User: What surface does the binder cover on this ADF-H domain-containing protein from Schistosoma?

Target: MNSGVKCHSSCLVAYNDLKMHKKHRYVLLHIDGGGEVRILKEAKREATYEDFRNDMIEAMKLGDGRYVVYDYEYPNKTTDLFFIMWTPRNLSLLKNMVYASTMCCIKCQFQGVKHTLEAHDLEDISEERFIEVGKQNRLC

Starting minibinder: GPMTFEEIILRLLIAALRGEDVAAKVRRLTPDELAALAEPIPGPDEELRRRILHRVEGFARVYRTPESARRQVSELEAALERAEAARQ

The two are predicted to dock like this:
């Protein structure tokens, strides 16, 4: 039985387009005022890490959180699917709690994600951090 | 004075991250403490305790490693100290 978390149906379509068809580099989501997870942006395959980083900075300036599904390309040109919860440190306690308490339910709906990042500042989403996380899981 | 929403929630989140019995703590919230939570967490009062517990347990589930939990506890304790000082 679903936990009552609502993910707009377009979110799952966008995720499948990213995962199965490589249509997007990353998909940017947020929780709206009614508690539903909705798409904010579907970034094209040509989108860069700097585009992603600027989106995280924009959320921080707005005092809001984000979820991101990111088909991250490593320097050796291989890719992994990352699920990112972005809760910047200036986020209100209520919003921080809402994003954190919703994460596991939403992540479970995105089947096939390889890595999860819980990020609160720009260092947590640096390219070095993506590479570090990717190496840790490859030892399995 | 009575505790604010922020103080009540911070104490519950810290307890959850430490593995304490948060359900018992939520059951023991006083009417004044519940009143402080009613506005920020919308919904019927008769379900408020369940909604609080759901959010607090969900938050703690994110920080599964001892290192991540300890880091979060340190940050939340600092925030609690600031919130307590501001109420004074």
């Amino acid at each position: 039985m679903n936990s009552g978390v609502k993910c707009h149906s377009s979110c799952l379509v966008a995720y499948n387009d990213l995962k199965m068809h490589k249509k997007h580099r990353y998909v940017l989501l947020h929780i709206d005022g009614g508690g539903e997870v909705r798409i904010l942006k579907e970034a094209k395959r040509e989108a860069t890490y700097e585009d992603f980083r600027n989106d995280m900075i924009e959320a921080m300036k707005l005092g809001d959180g984000r979820y991101v599904v990111y088909d991250y390309e490593y320097p050796n040109k291989t890719t992994d699917l990352f699920f990112i919860m972005w809760t910047p440190r200036n986020l209100s306690l209520l919003k921080n709690m809402v994003y954190a308490s919703t994460m596991c339910c939403i992540k479970c709906q995105f089947q096939g994600v390889k890595h999860t990042l819980e990020a609160h500042d720009l260092e947590d989403i640096s390219e070095e951090r993506f590479i570090e996380v990717g190496k840790q899981n490859r030892l399995c | 004075g009575p505790m604010t929403f922020e103080e009540i929630i911070l104490r519950l989140l810290i307890a959850a991250l430490r593995g304490e019995d948060v359900a018992a703590k939520v059951r023991r919230l006083t009417p004044d403490e519940l009143a402080a939570l009613a506005e920020p967490i919308p919904g019927p009062d008769e379900e408020l305790r369940r909604r609080i517990l759901h959010r607090v347990e969900g938050f703690a589930r994110v920080y599964r490693t001892p290192e991540s939990a300890r880091r979060q506890v340190s940050e939340l304790e600092a925030a609690l100290e600031r919130a307590e000082a501001a109420r004074q």

Reply: It covers a largely nonpolar helical face, from target L93 to M103, along with nearby R89, E118 and H120. The binder meets it mainly through helices 1 and 4. All structures and outcomes here are computed by structure prediction, and none is measured.

User: What happens with the binder mutations R55Y and G58F? R55 lies against target M97, V98 and S101 and hydrogen-bonds to S101 and T102, while G58 grazes A100 and S101.

Reply: Predicted affinity is far lower, and no reliable complex emerges. Two new rings may crowd helix 4 against the target, though their effects can't be separated.

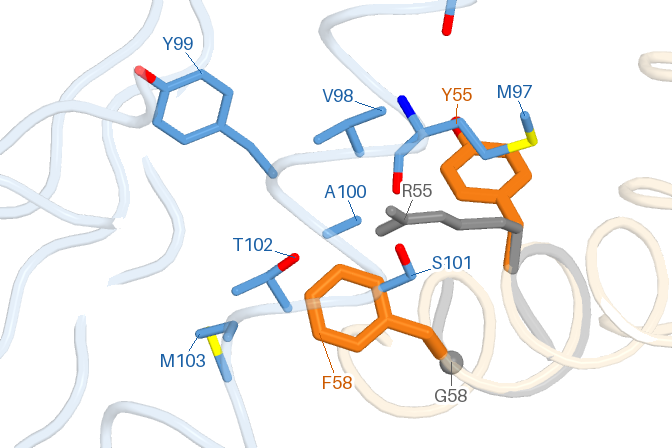
R55Y and G58F near target M97, V98, A100 and S101, with old side chains gray, new ones orange and target residues blue. Throughout, dashed lines are the polar contacts of just the one model drawn; the text goes by what most predictions agree on, which may be fewer bonds.

User: And F5L with F59Y? Binder F5, in helix 1, skims target L94, and F59, in helix 4, rests on A100.

Reply: The calculation strongly disfavors the pair and cannot place the binder with confidence. A hydroxyl at 59 may suit this nonpolar spot poorly, but F5L could also contribute.

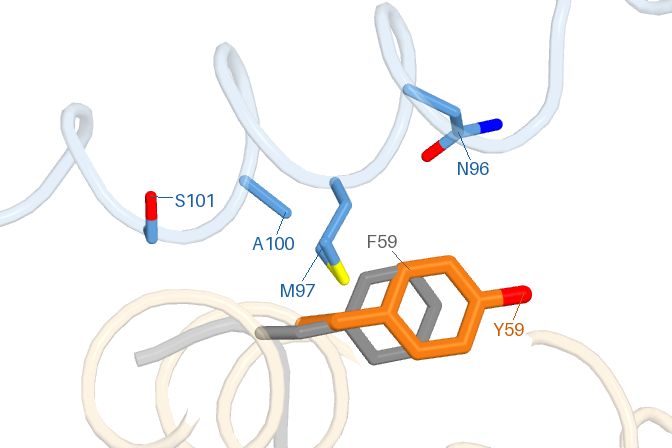
F59Y near target M97 and A100.

User: What about F59M alone, replacing that ring on target A100?

Reply: It is predicted to diminish binding sharply, leaving no dependable pose. Methionine is also nonpolar, so phenylalanine's flat, rigid shape probably matters.

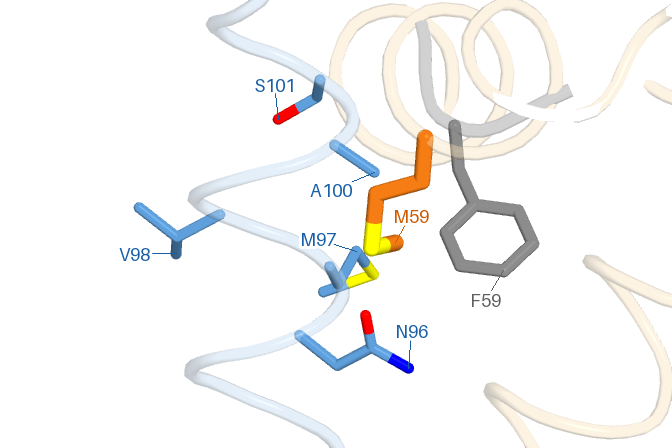
F59M near target M97 and A100.

User: How does R55E fare, at the arginine that hydrogen-bonds to target S101 and T102?

Reply: Predicted affinity is much lower, with the binder's position unresolved. A carboxylate is probably costly to bury beside target M97 and V98.

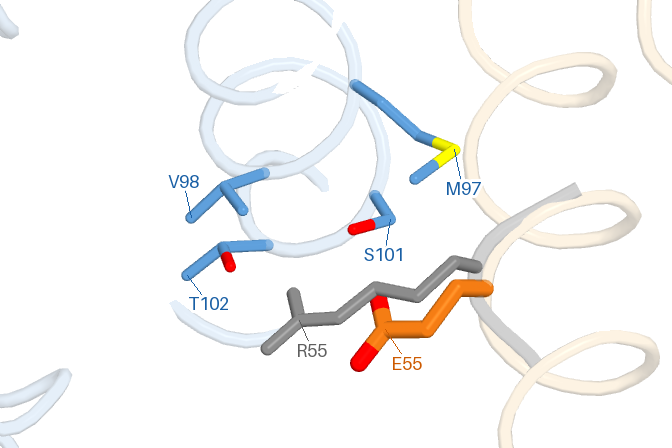
R55E near target M97, V98, S101 and T102.

User: Binder E6, in helix 1, leans on target L93. What does E6W do?

Reply: This variant is heavily disfavored by the calculation and has no trustworthy pose. Tryptophan could suit leucine chemically, but may be too bulky here.

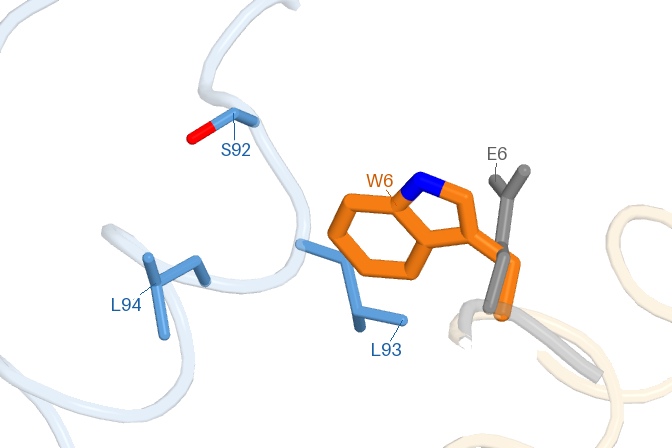
E6W near target L93 and L94.

User: And G58L, where the glycine just brushes target A100 and S101?

Reply: It is predicted to diminish binding greatly, and no convincing complex forms. The helices probably sit too close for a large side chain, which would fit the G58F variant too.

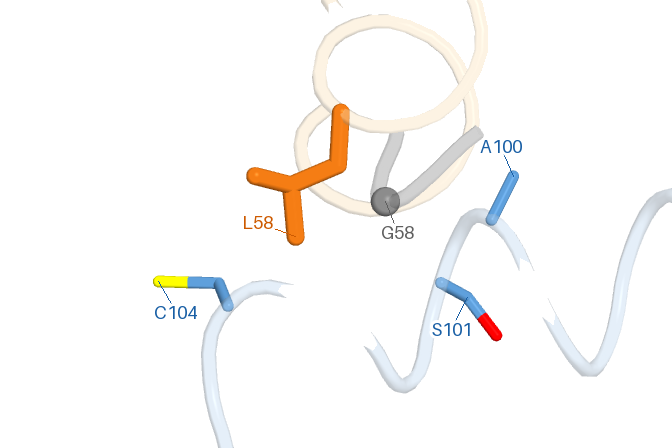
G58L near target A100, S101 and C104.

User: Binder I9, in helix 1, sits against target L93 and M97. What about I9T?

Reply: Predicted affinity is lower, so the starting design remains the running best. The binder adopts a different pose, with T9 against L94 and M97. Smaller, more polar threonine likely fills isoleucine's place less well.

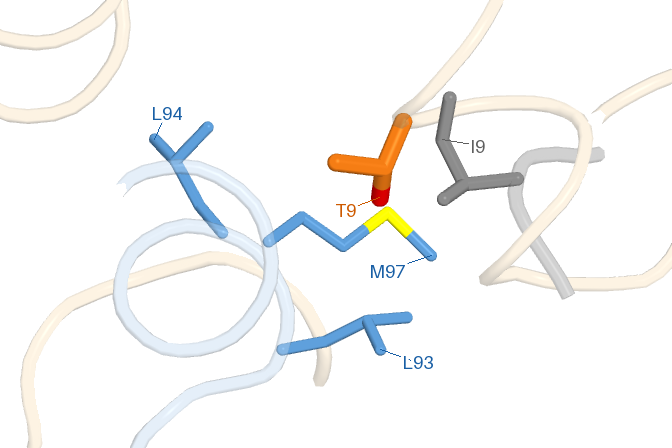
I9T near target L93, L94 and M97.

User: What does R55H do to the arginine's spot on target M97, V98, S101 and T102?

Reply: It is predicted to boost binding and becomes the running best. H55 keeps the packing and the hydrogen bond to S101, losing the one to T102. Binder L13 now meets target M97, and binder H54 meets target S3. The compact ring may let the binder settle closer.

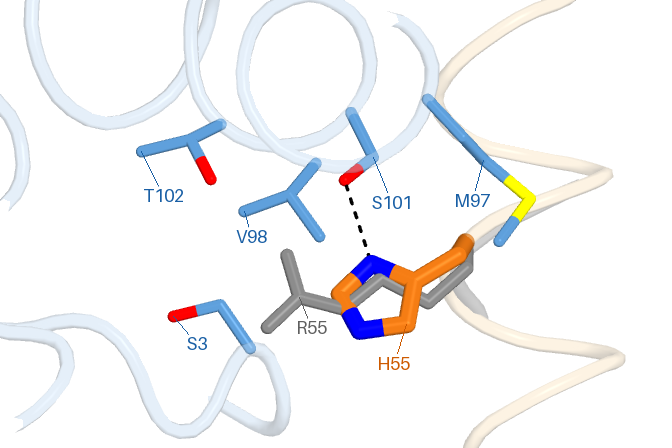
R55H near target M97, V98, S101 and T102.

User: What if L10A and G43L are added? Binder L10 touches target L93, while G43, in a loop, has no lasting target contact.

Reply: Predicted affinity is far higher, and both mutations join H55 in the running best. A10 only grazes L93, L43 makes no stable contact, and binder F59 gains target M97. Trimming position 10 might ease the fit, or L43 might steady its loop, but the contacts don't settle which matters.

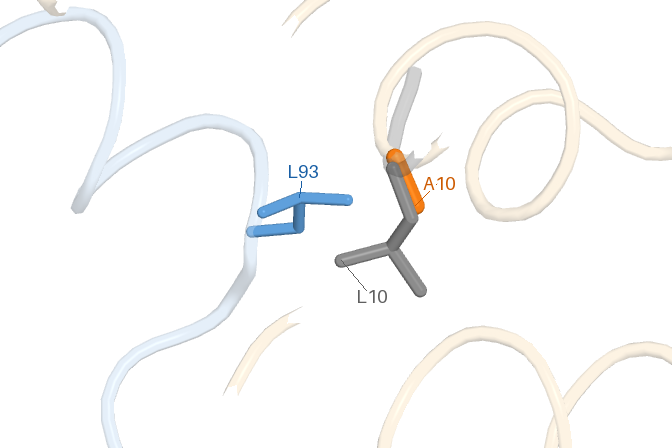
L10A beside target L93.

User: What about E6Y with F59W? Binder E6 now only skims target L93, and F59 lies on M97 and A100.

Reply: The calculation strongly disfavors this variant and finds no reliable placement. Either larger side chain could be obstructive, consistent with earlier variants at both positions.

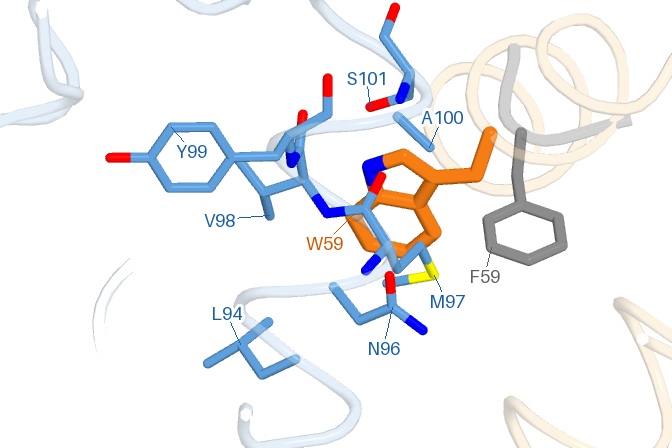
F59W near target N96, M97 and A100.

User: And V56M, at a helix 4 valine that lightly touches target M97?

Reply: It is predicted to diminish binding. M56 still only brushes M97. Binder F59 gains target N96 and binder R61 gains target C104, but H55 loses V98. The longer side chain may nudge helix 4 out of its preferred seat.

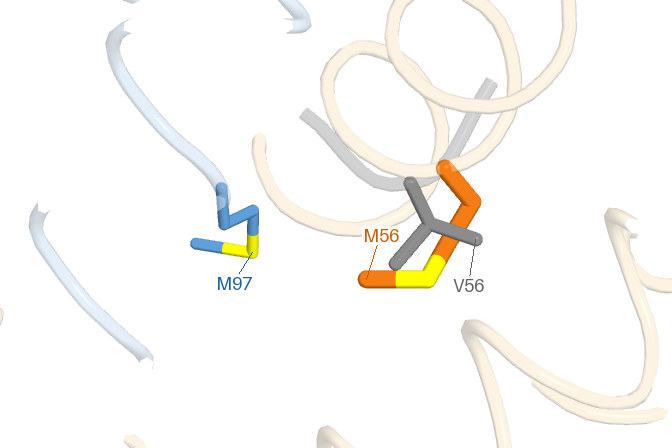
V56M beside target M97.

User: How do H55M and G58A fare? Binder H55 covers target M97, V98 and S101, hydrogen-bonding to the serine, and G58 skims A100 and S101.

Reply: Predicted affinity is about the same, so neither is carried forward. M55 keeps the packing and adds target S3 but lacks the hydrogen bond. A58 rests on S101, and binder R71 forms salt bridges with target D121 and D124. These gains may offset the lost bond, and a methyl group apparently fits at 58.

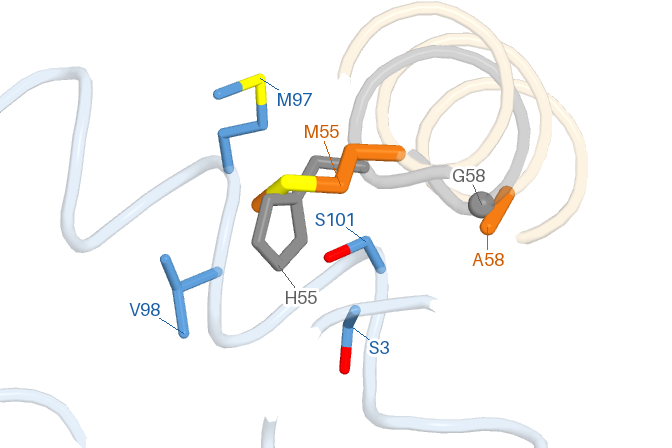
H55M and G58A near target S3, M97, V98 and S101.

User: What about F5Y with I9P? Binder F5 now rests on target L94, and I9 on L93 and M97.

Reply: Predicted affinity is much lower. Y5 stays on L94, but P9 keeps only L93, and binder I41 loses L94. Binder E6 gains a hydrogen bond to the L93 backbone, and binder L76 meets L93. Proline plausibly distorts helix 1, though neither mutation is isolated.

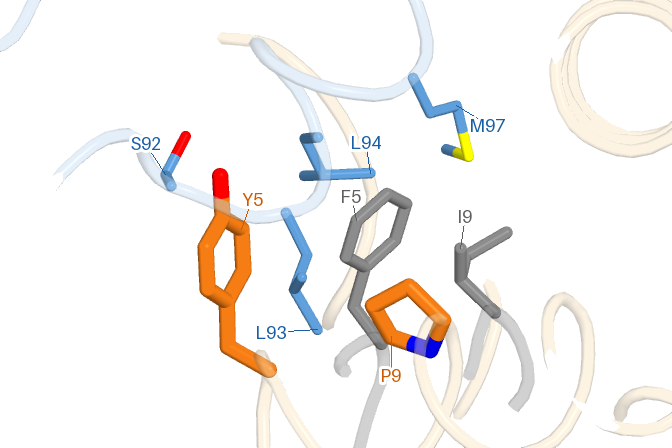
F5Y and I9P near target L93, L94 and M97.

User: And Q72T with E75Y, in helix 5? Binder Q72 grazes target H120, and E75 forms a salt bridge with R89.

Reply: Predicted binding is essentially unchanged, and the running best stands. T72 has no consistent contact, while Y75 lies against R89 and hydrogen-bonds to target N96, perhaps compensating for the salt bridge.

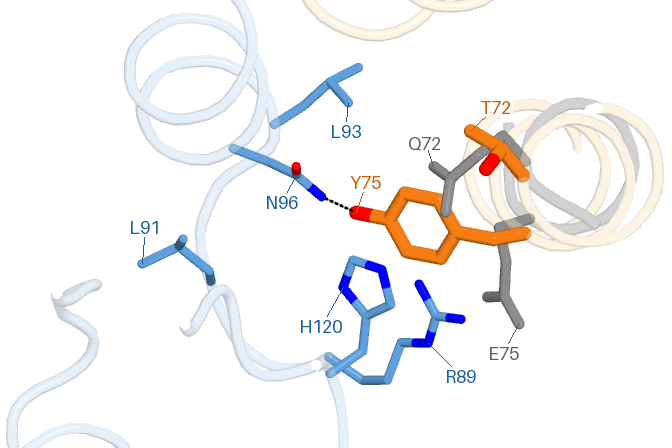
Q72T and E75Y near target R89, N96 and H120.

User: What do I41F and E47S do? Binder loop residue I41 touches target L94, and E47, in helix 4, has no regular contact.

Reply: The calculation has no clear preference, so neither is kept. F41 reaches both L94 and M97, and S47 brushes target M1. This edge seems to have room for a ring without rewarding it.

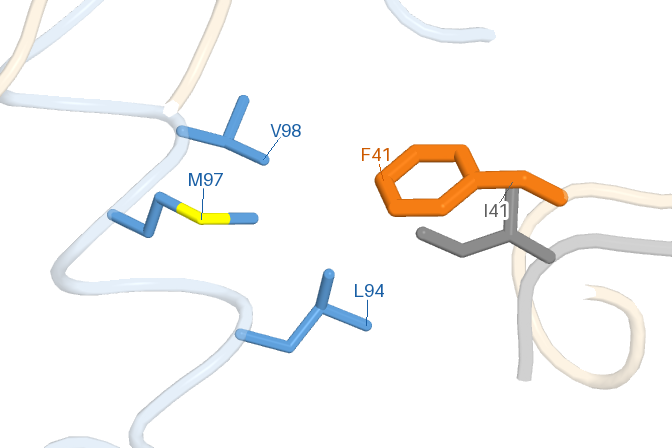
I41F near target L94, M97 and V98.

User: Binder V62, in helix 4, nestles against target A100, M103 and E118. What about V62D?

Reply: It is predicted to diminish binding severely, with no credible pose. Aspartate would put a negative charge against nonpolar residues and near E118, a likely double penalty.

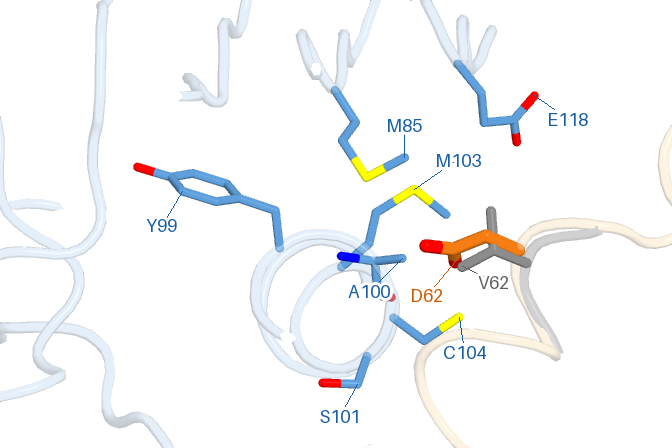
V62D near target A100, M103 and E118.

User: And I9R with V62G? Binder I9 covers target L93 and M97, and V62 covers A100, M103 and E118.

Reply: Predicted affinity is far lower, and the binder's placement is uncertain. Arginine brings charge to a greasy patch and glycine removes the packing side chain, so either could be responsible.

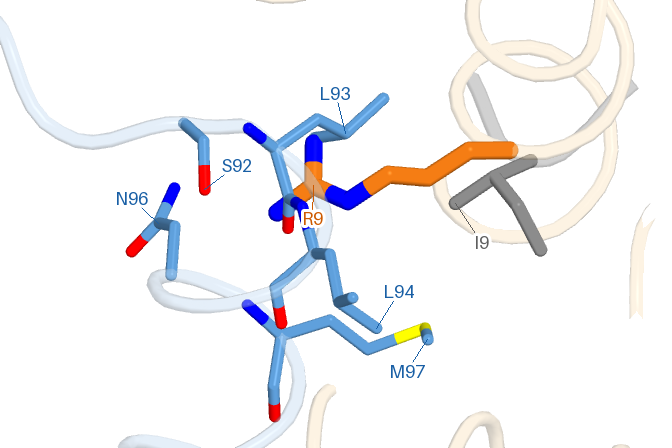
I9R near target L93 and M97.

User: Which design is best overall?

Reply: The one carrying L10A, G43L and R55H. Its predicted affinity is far higher than the start's, and its interface is modelled with confidence.

Final sequence: GPMTFEEIIARLLIAALRGEDVAAKVRRLTPDELAALAEPIPLPDEELRRRILHHVEGFARVYRTPESARRQVSELEAALERAEAARQ

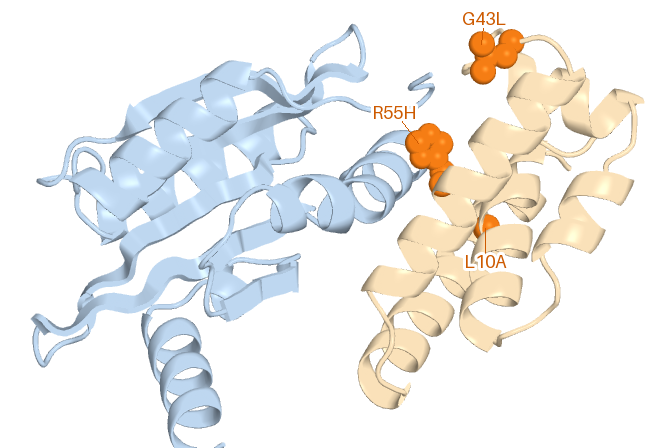
The final complex, with the target pale blue, the binder pale orange and side chains differing from the start as orange spheres.

User: What does this target want from a binder?

Reply: The predictions favor closely fitted nonpolar side chains along its helix: binder I9 on target L93 and M97, L13 on M97, F5 and I41 on L94, F59 on M97 and A100, and V62 on A100, M103 and E118. Position 55 favors histidine against M97, V98 and S101, with methionine comparable when paired with A58. Alanine at 10 and leucine at 43 are favored as a pair. At the rim, binder Y63 rests on target H120, and R89 accepts glutamate or, alongside T72, tyrosine at 75.

The predictions argue against large side chains at 6 and 58, methionine at 56, acidic residues at 55 and 62, and replacing I9 or F59.